The binder here, a nanobody (VHH), covers a patch on its target made of one helix with an oily face and acidic residues along it, plus a nearby loop that runs into the start of a second helix. The target is a Stage 0 sporulation protein A homolog from Thermoanaerobacteraceae, possibly just one domain of it. Nothing below was measured at the bench: the structures and the binding outcomes are all computed predictions.

Target sequence: MSYILVIDDEPLICWLVEEALRESGYRVKTAPDWQKGLSLAREEAPALVLVDLKLPGKSGVAVLDELARLAPGVPGVLITGEPGEVSVPQAAFVLRKPFDLSDLRRLVQEMVPLSGKP
Starting binder sequence: QVQLVETGGGLVQAGGSLRLSCVASGGLSSSYVVGWFRQAPGKERDFVAGIRIATGSTYYQDSVKGRFTISRDNAKNTVYLQMNSLKPEDTAVYYCKAVPFESIFSDSADSVWGRGTLVTVSS

Predicted structure:
């Protein structure tokens, strides 16, 4: 089973999302910036990417564009605190802040079912 | 609802140490994450360190790594921040915050702040 990649420049998000997903049985890698995130994906393609819309120096949408070339078929979830609905065709799902970790777990389980037959 | 009271602040010379305590009246559920934050005059509140009560997992802001240690005593419903090698830039009001882990990224009515304790580090 490949890992869940979390790209967010807020250390609290990375720490606690990793804690929550590892408790659900996932391998998780976190990146504090887009450069590290893309580097990790290049080394080993993730099963799912959770990426913040606003990263220093690069939009999360642009990161998903690059990931589509690097790792075709890997679904991306865009995390945003922006008001209003924005269409993001690069993302399989848009997760709005604020959110509960139970909603995040459910979303990840739906997109990347753990071992065992669904 | 839990209420948080910080103690242990005061005046200390650079290079000194202080231990802050965050006491949770009403109990400190294993479902909580407790964080220490600080606010220098004219600045926003900044994260310092956090601990997940159920697991003991900790996380530190880079500027305090190696100098500060967050810990918990579940029997006393208390979270501590041991601050060593203090610098003048550590001067701030220090606050603790408790949030249910499942609600850490939501606007939960169950999250709570303490009222703060002042730490002053003189050169």
């Amino acid at each position: 089973m490949s890992y869940i990649l979390v790209i967010d420049d807020e250390p609290l998000i990375c720490w606690l999302v990793e804690e929550a997903l590892r408790e659900s049985g996932y391998r998780v890698k976190t990146a504090p910036d887009w450069q590290k995130g893309l580097s990790l994906a290049r080394e080993e393609a993730p099963a799912l990417v959770l990426v913040d819309l606003k990263l220093p120096g690069k939009s999360g949408v642009a990161v998903l564009d690059e990931l589509a070339r690097l790792a075709p078929g890997v679904p991306g979830v865009l995390i945003t605190g922006e008001p209003g609905e924005v269409s993001v065709p690069q993302a399989a799902f848009v997760l709005r802040k604020p959110f509960d970790l139970s909603d995040l777990r459910r979303l990840v389980q739906e997109m990347v079912p753990l071992s065992g037959k669904p | 609802q839990v209420q948080l009271v910080e103690t242990g602040g005061g005046l200390v010379q650079a290079g000194g140490s202080l231990r802050l305590s965050c006491v949770a009246s009403g109990g400190l559920s294993s479902s909580y994450v407790v964080g220490w934050f600080r606010q220098a005059p004219g600045k926003e509140r900044d994260f310092v360190a956090g601990i997940r009560i159920a697991t003991g997992s900790t996380y530190y802001q880079d500027s305090v790594k190696g100098r500060f240690t967050i810990s918990r005593d579940n029997a006393k419903n208390t979270v501590y921040l041991q601050m060593n090698s203090l610098k003048p830039e550590d001067t701030a009001v220090y606050y603790c915050k408790a949030v249910p882990f499942e609600s850490i990224f939501s606007d939960s009515a169950d999250s709570v702040w303490g009222r703060g304790t002042l730490v002053t580090v003189s050169s």

Residues are numbered sequentially along each chain. In the starting model, the binder's CDR3 does much of the work. Phe101 packs on target Leu16, Glu19, Ala20 and Leu101; Ile104 packs on Leu16 and Leu101; and Phe105 sits among Ile13, Leu16, Val17, Phe99 and Leu101. Glu102 forms a salt bridge with target Arg105, and Ser106 hydrogen-bonds to Asp100. From CDR2, Arg52 forms salt bridges with target Glu19 and Glu23, Ser57 hydrogen-bonds to Trp15 and Glu19, and Tyr59 packs on Pro11 and Trp15. Val33 in CDR1 also packs on Trp15, and framework Phe47 on Leu12.

Start with p.Val33Trp/p.Phe105Lys. If the binder is edited this way, it is predicted to bind the target less strongly, so neither mutation is kept. Trp33 gains contact with target Leu12 and Leu16, but Lys105 gives up the whole oily cluster around Phe105 and packs only on Pro98. A likely reason is that a charged side chain is a poor substitute for an aromatic one among greasy residues.

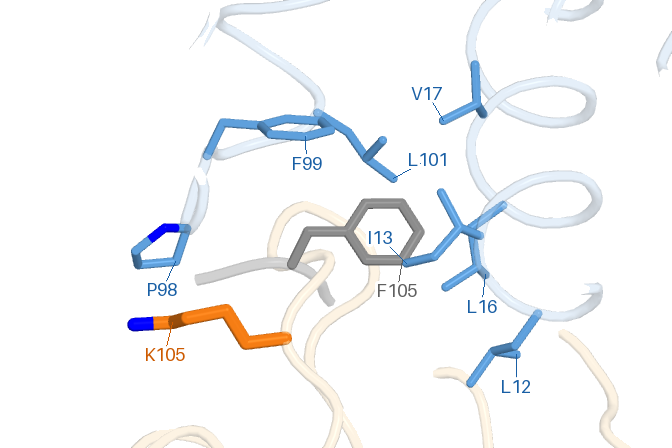
p.Phe105Lys in close-up, with the old side chain gray, the new one orange, and target residues Leu12, Ile13, Leu16, Val17, Pro98, Phe99 and Leu101 blue. In every panel, a dashed line is a polar contact in that particular model; the description keeps to bonds found in a majority of the models.

Next is p.Val33Met/p.Ser57Val. The comment on this mutant: it seems to hurt binding badly, by prediction, and it is dropped. Before the change, Val33 packs on target Trp15 and Ser57 hydrogen-bonds to Trp15 and Glu19. Valine's side chain can't hydrogen-bond, which may matter, but the model places neither new residue reliably, so the contacts can't settle it.

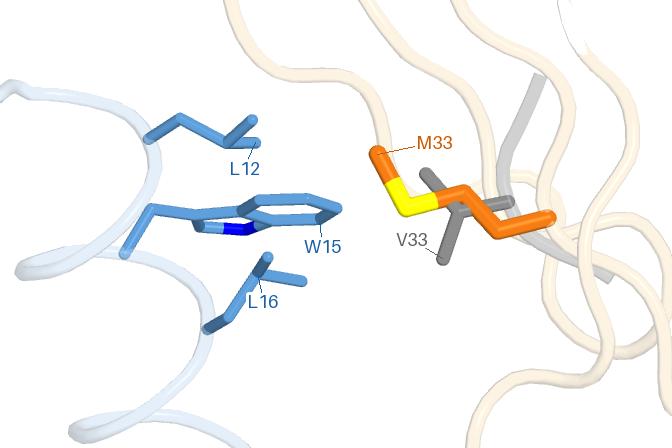
p.Val33Met in close-up, with target residues Leu12, Trp15 and Leu16.

Now p.Ser31Asn/p.Tyr59Lys, in CDR1 and CDR2. With this pair, the binder is predicted to grip the target better, and both mutations carry forward. The contacts don't explain why: residue 31 has no steady contact either way, and Lys59 packs on the same target Pro11 and Trp15 that Tyr59 did.

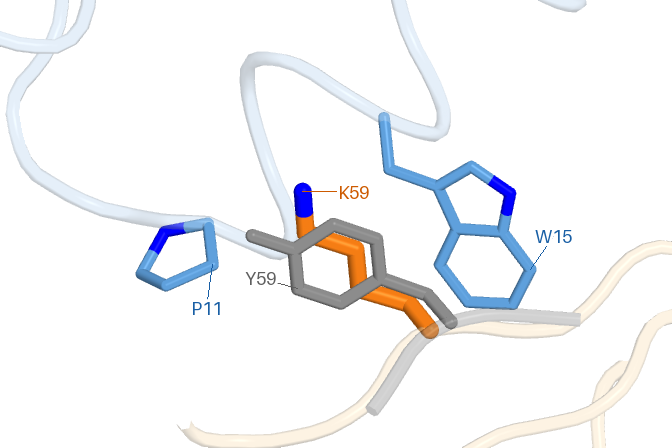
p.Tyr59Lys in close-up, with target residues Pro11 and Trp15.

On that background comes p.Ser57Asn/p.Ser106Gln. This mutant is expected to bind less strongly than the best design so far, which stays unchanged. Asn57 hydrogen-bonds to target Glu19 instead of Trp15. Gln106 keeps a hydrogen bond to Asp100 but loses the backbone-to-backbone one with Phe99, and neighboring Phe105 loses its own backbone pairing there too. Perhaps the larger glutamine disturbs how this stretch of CDR3 lies along the target loop.

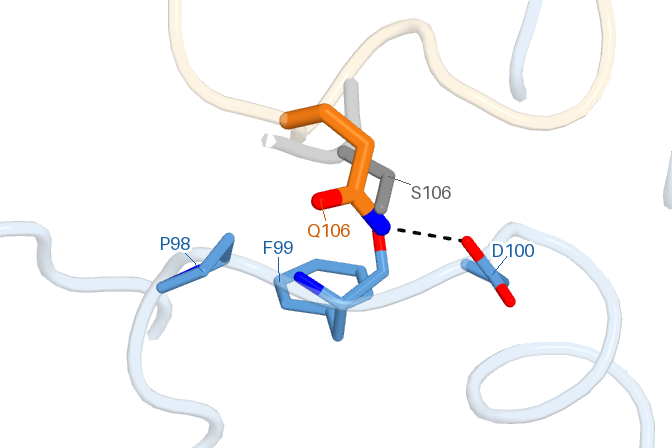
p.Ser106Gln in close-up, with target residues Pro98, Phe99 and Asp100.

Then p.Ser29Pro/p.Ser103Asn, in CDR1 and CDR3. These mutations seem to help binding, according to the prediction, and both are kept. Pro29 touches nothing on the target, as Ser29 did before it. Ser103 only grazes target Asp100, whereas Asn103 hydrogen-bonds to it, a plausible source of the gain, though the two changes aren't separated.

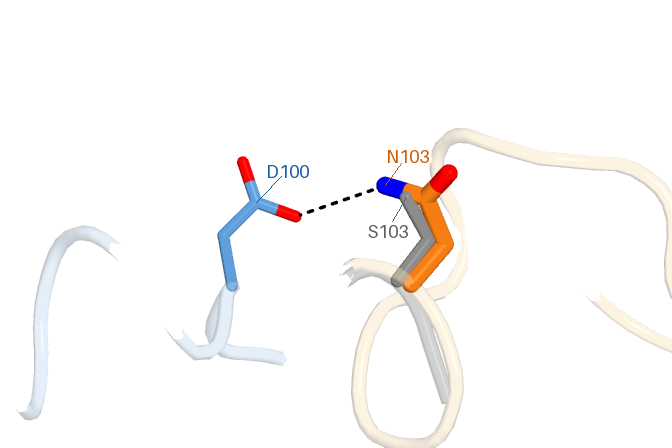
p.Ser103Asn in close-up, with target residue Asp100.

Take p.Glu102Asn/p.Phe105Leu next. With it, the binder is predicted to grip the target much worse, and the best design so far stands. Leu105 holds the same contacts Phe105 had, including the backbone pairing with Phe99. Asn102 keeps its backbone bond to target Leu101 but loses the salt bridge with Arg105. Asparagine has no charge to offer that arginine, which probably accounts for some of the drop.

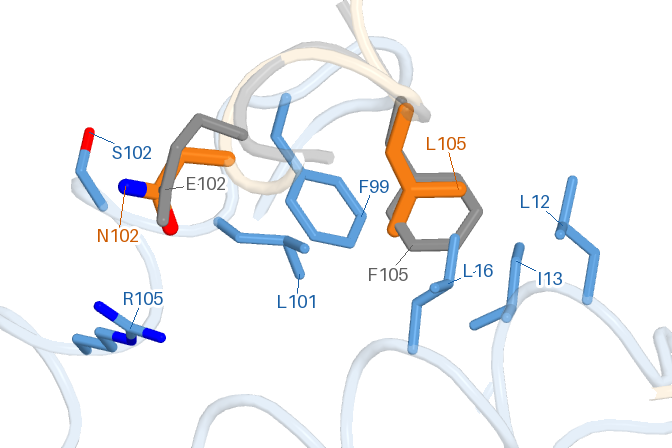
p.Phe105Leu and p.Glu102Asn in close-up, with target residues Leu12, Ile13, Leu16, Phe99, Leu101, Ser102 and Arg105.

The following mutant, p.Lys59Tyr/p.Phe105Leu, puts the original tyrosine back at 59. It is predicted to bind less strongly, and it isn't adopted. Tyr59 packs on target Pro11 and Trp15 and adds Leu12, while Leu105 lets go of Leu12 and Ile13. Leucine is smaller than phenylalanine, so it may simply fill less of the pocket, but the tyrosine could share the blame.

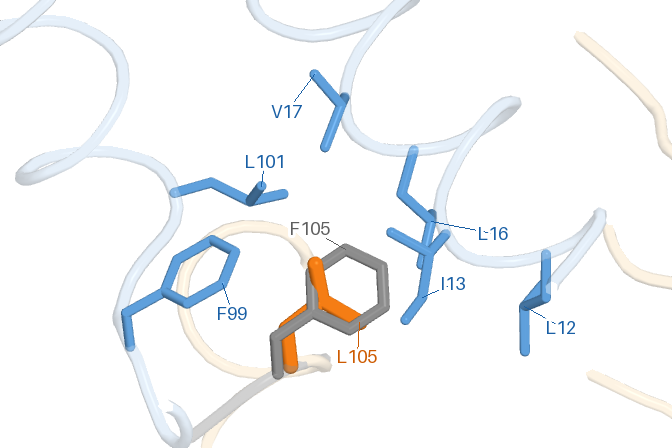
p.Phe105Leu in close-up, with target residues Leu12, Ile13, Leu16, Val17, Phe99 and Leu101.

For p.Ser57Thr/p.Phe105Tyr, the comment is that it seems to hurt binding a great deal, as computed, so both are discarded. Thr57 swaps the hydrogen bond to target Trp15 for one to Glu19. Tyr105 still packs on Ile13, Leu16 and Phe99 but loses Leu12, Leu101 and the backbone bond with Phe99. The extra hydroxyl is likely unwelcome in such an oily spot.

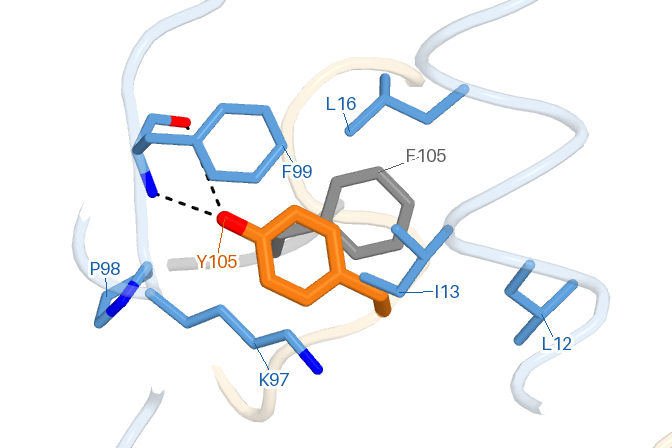
p.Phe105Tyr in close-up, the old binder laid onto the new pose, with target residues Leu12, Ile13, Leu16, Lys97, Pro98 and Phe99.

With p.Val33Tyr/p.Ser57Asp, the binder is predicted to grip the target far worse, and the best design so far is untouched. Val33 packs on target Trp15 and Leu16, and Ser57 hydrogen-bonds to Trp15. Aspartate would bring negative charge toward a helix that already carries Glu19, a reasonable suspect. Still, neither new side chain is placed with confidence.

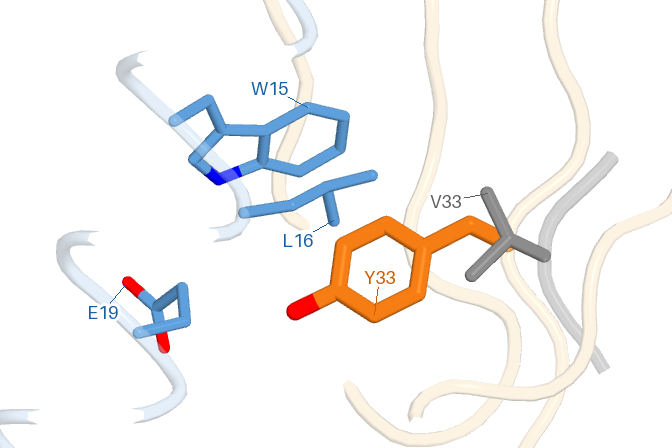
p.Val33Tyr in close-up, with target residues Trp15, Leu16 and Glu19.

Now p.Ser57Leu/p.Phe105Leu. If the binder is edited like this, the model expects much weaker binding, and the pair is rejected. Leu57 packs on target Glu19 but loses the hydrogen bond to Trp15. Leu105 merely grazes the loop and helix that Phe105 packed against, and Asn103 loses its bond to Asp100. Two smaller or greasier replacements seem to cost both polar and oily contacts.

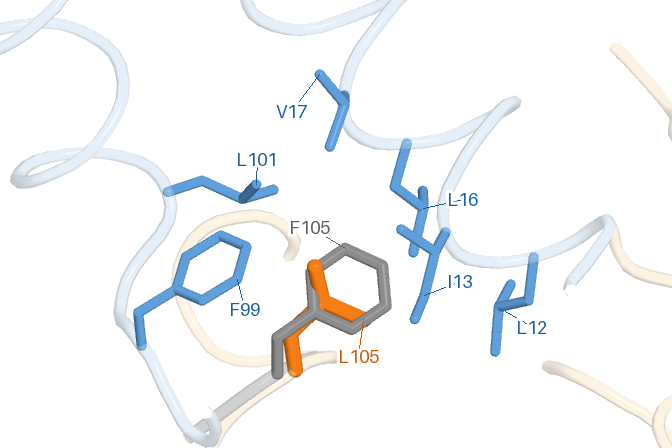
p.Phe105Leu in close-up, with target residues Leu12, Ile13, Leu16, Val17, Phe99 and Leu101.

Next, p.Phe101Ile/p.Ser108Thr, both in CDR3. These mutations seem to hurt binding severely in the prediction, and neither is retained. Residue 108 has no steady contact before or after. Ile101 keeps target Leu101 but loses Leu16, Glu19 and Ala20, probably because it has no aromatic ring to spread over them. The whole pose shifts as well, and Arg52 loses its salt bridge with Glu23.

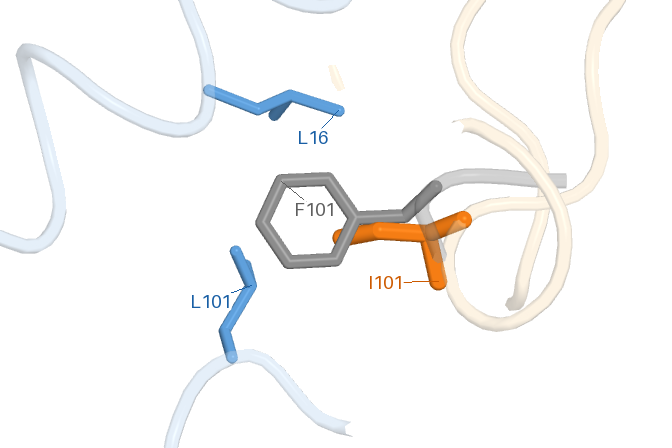
p.Phe101Ile in close-up, the old binder laid onto the new pose, with target residues Leu16 and Leu101.

Then p.Arg52Ala/p.Asp107Val. With these, the binder is predicted to grip the target far worse, so the best design so far carries on as is. Arg52 packs on target Trp15, Leu16 and Glu19 and salt-bridges Glu19 and Glu23; Ala52 only brushes Trp15. Val107 drops the contact Asp107 had with Pro98. Losing the positive charge opposite two glutamates is the likeliest cause, though the pose shifts too.

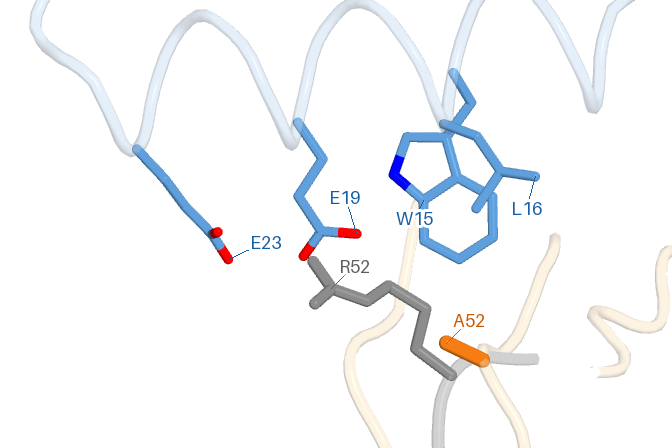
p.Arg52Ala in close-up, with target residues Trp15, Leu16, Glu19 and Glu23.

The mutant p.Asn31Ser/p.Lys59Tyr returns both positions to their starting residues. It is predicted to bind less strongly, so Asn31 and Lys59 stay. That agrees with the earlier swap in the other direction. Again the direct contacts explain little: Tyr59 packs on target Pro11 and Trp15 just as Lys59 does, and residue 31 makes no steady contact.

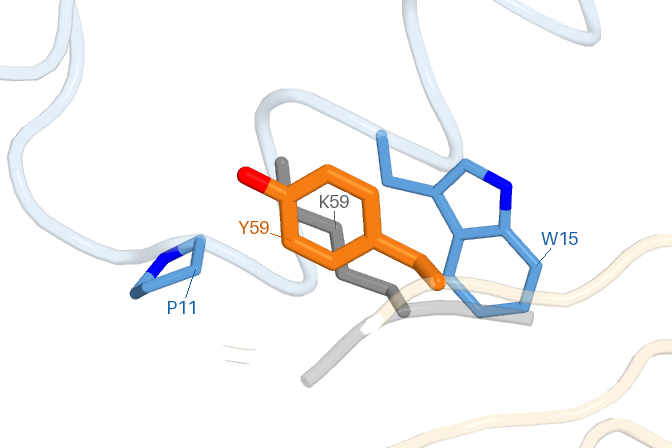
p.Lys59Tyr in close-up, with target residues Pro11 and Trp15.

Next in CDR3 is p.Ile104Trp/p.Asp110Tyr. This mutant seems to help binding, by prediction, and both mutations join the best design so far. Trp104 packs on target Leu12 and Leu16, giving up Ile104's contact with Leu101. Residue 110 has no steady contact either way. Tryptophan's broad, oily ring probably suits those leucines, and Phe37 now reaches Leu12 too.

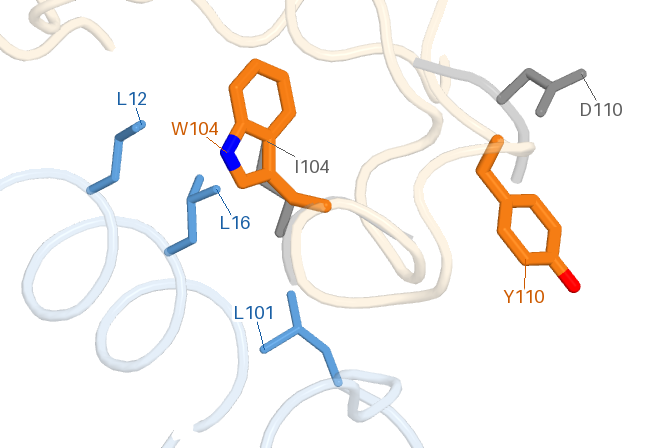
p.Ile104Trp and p.Asp110Tyr in close-up, with target residues Leu12, Leu16 and Leu101.

On that design, try p.Glu102Asp/p.Phe105Leu. The binder is now predicted to hold the target far less strongly, and the change is refused. Asp102 keeps the negative charge yet loses the salt bridge with target Arg105 and the bonds to Leu101 and Ser102. Its shorter side chain may not reach. Leu105 barely meets Pro98, so position 105 may be equally at fault.

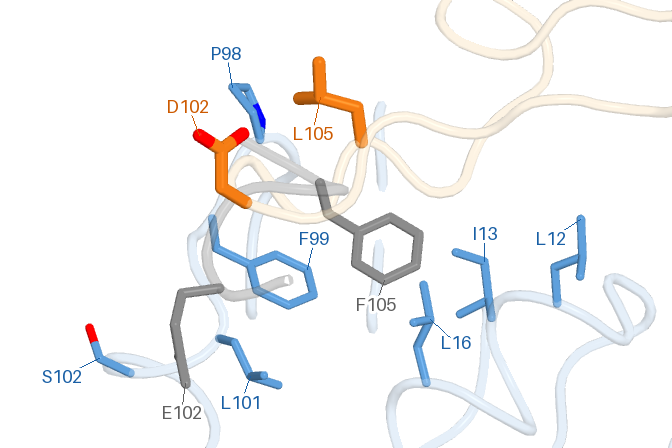
p.Phe105Leu and p.Glu102Asp in close-up, with target residues Leu12, Ile13, Leu16, Pro98, Phe99, Leu101 and Ser102.

With p.Phe101Leu/p.Glu102Phe, the binder is expected to grip the target much worse, and it goes no further. Leu101 of the binder packs only on target Leu16. Phe102 packs on Asp100 and has no charge for Arg105, so the salt bridge is gone, a probable cost. The pose shifts, and Arg52 loses its salt bridge with Glu23.

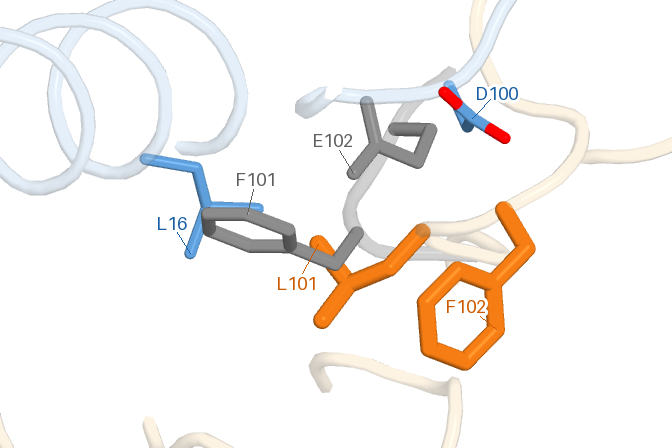
p.Phe101Leu and p.Glu102Phe in close-up, the old binder laid onto the new pose, with target residues Leu16 and Asp100.

Finally, p.Glu102Asn/p.Phe105Leu returns, this time alongside Trp104 and Tyr110. The pair seems to hurt binding badly here as well, as predicted, and is left out. Asn102 only skims target Phe99, Asp100 and Leu101, and Leu105 just touches Pro98. The uncharged asparagine again leaves Arg105 without a partner, which fits the loss.

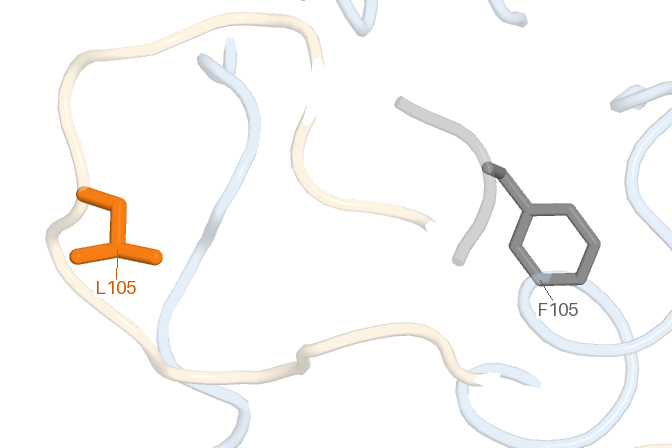
p.Phe105Leu in close-up, the old binder laid onto the new pose, with no target residue close enough to be drawn.

So the overall best is the design carrying p.Ser29Pro/p.Ser31Asn/p.Tyr59Lys/p.Ser103Asn/p.Ile104Trp/p.Asp110Tyr, predicted to bind far better than the starting binder.

Final binder sequence: QVQLVETGGGLVQAGGSLRLSCVASGGLPSNYVVGWFRQAPGKERDFVAGIRIATGSTKYQDSVKGRFTISRDNAKNTVYLQMNSLKPEDTAVYYCKAVPFENWFSDSAYSVWGRGTLVTVSS

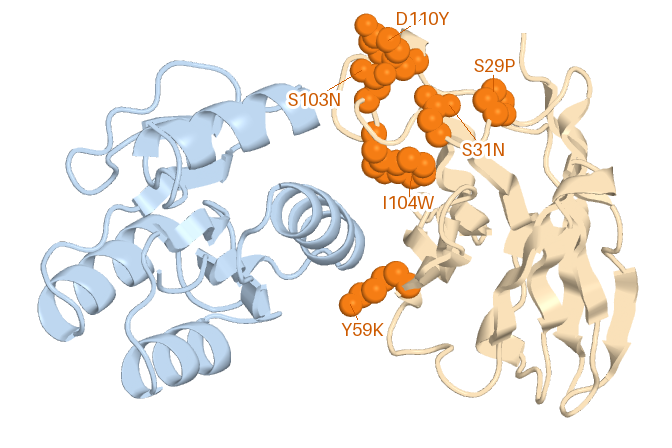
The whole final complex, with the target pale blue, the binder pale orange, and the side chains that differ from the start shown as orange spheres.

What does this target want from a binder? The predictions favor large aromatics in CDR3 against its oily helix and loop: Phe at 101 and 105, and probably Trp at 104. Lys, Leu and Tyr at 105 all come with losses, though always alongside another mutation. They favor Glu at 102 for target Arg105; Asn, Asp and Phe all lose that salt bridge, but never as the only change. They favor a positive Arg at 52 facing Glu19 and Glu23, and a polar Asn at 103 for Asp100.

Small residues look best kept at Ser57, Ser106 and Val33, since every replacement tried there accompanies a loss, again never on its own. Lys59 with Asn31 is favored as a pair, for reasons the contacts don't show. Pro29 and Tyr110 come along with gains but touch nothing, so their share is unknown. What to avoid: uncharged side chains at 52 or 102, charge at 105, and trimming the aromatics at 101 or 105.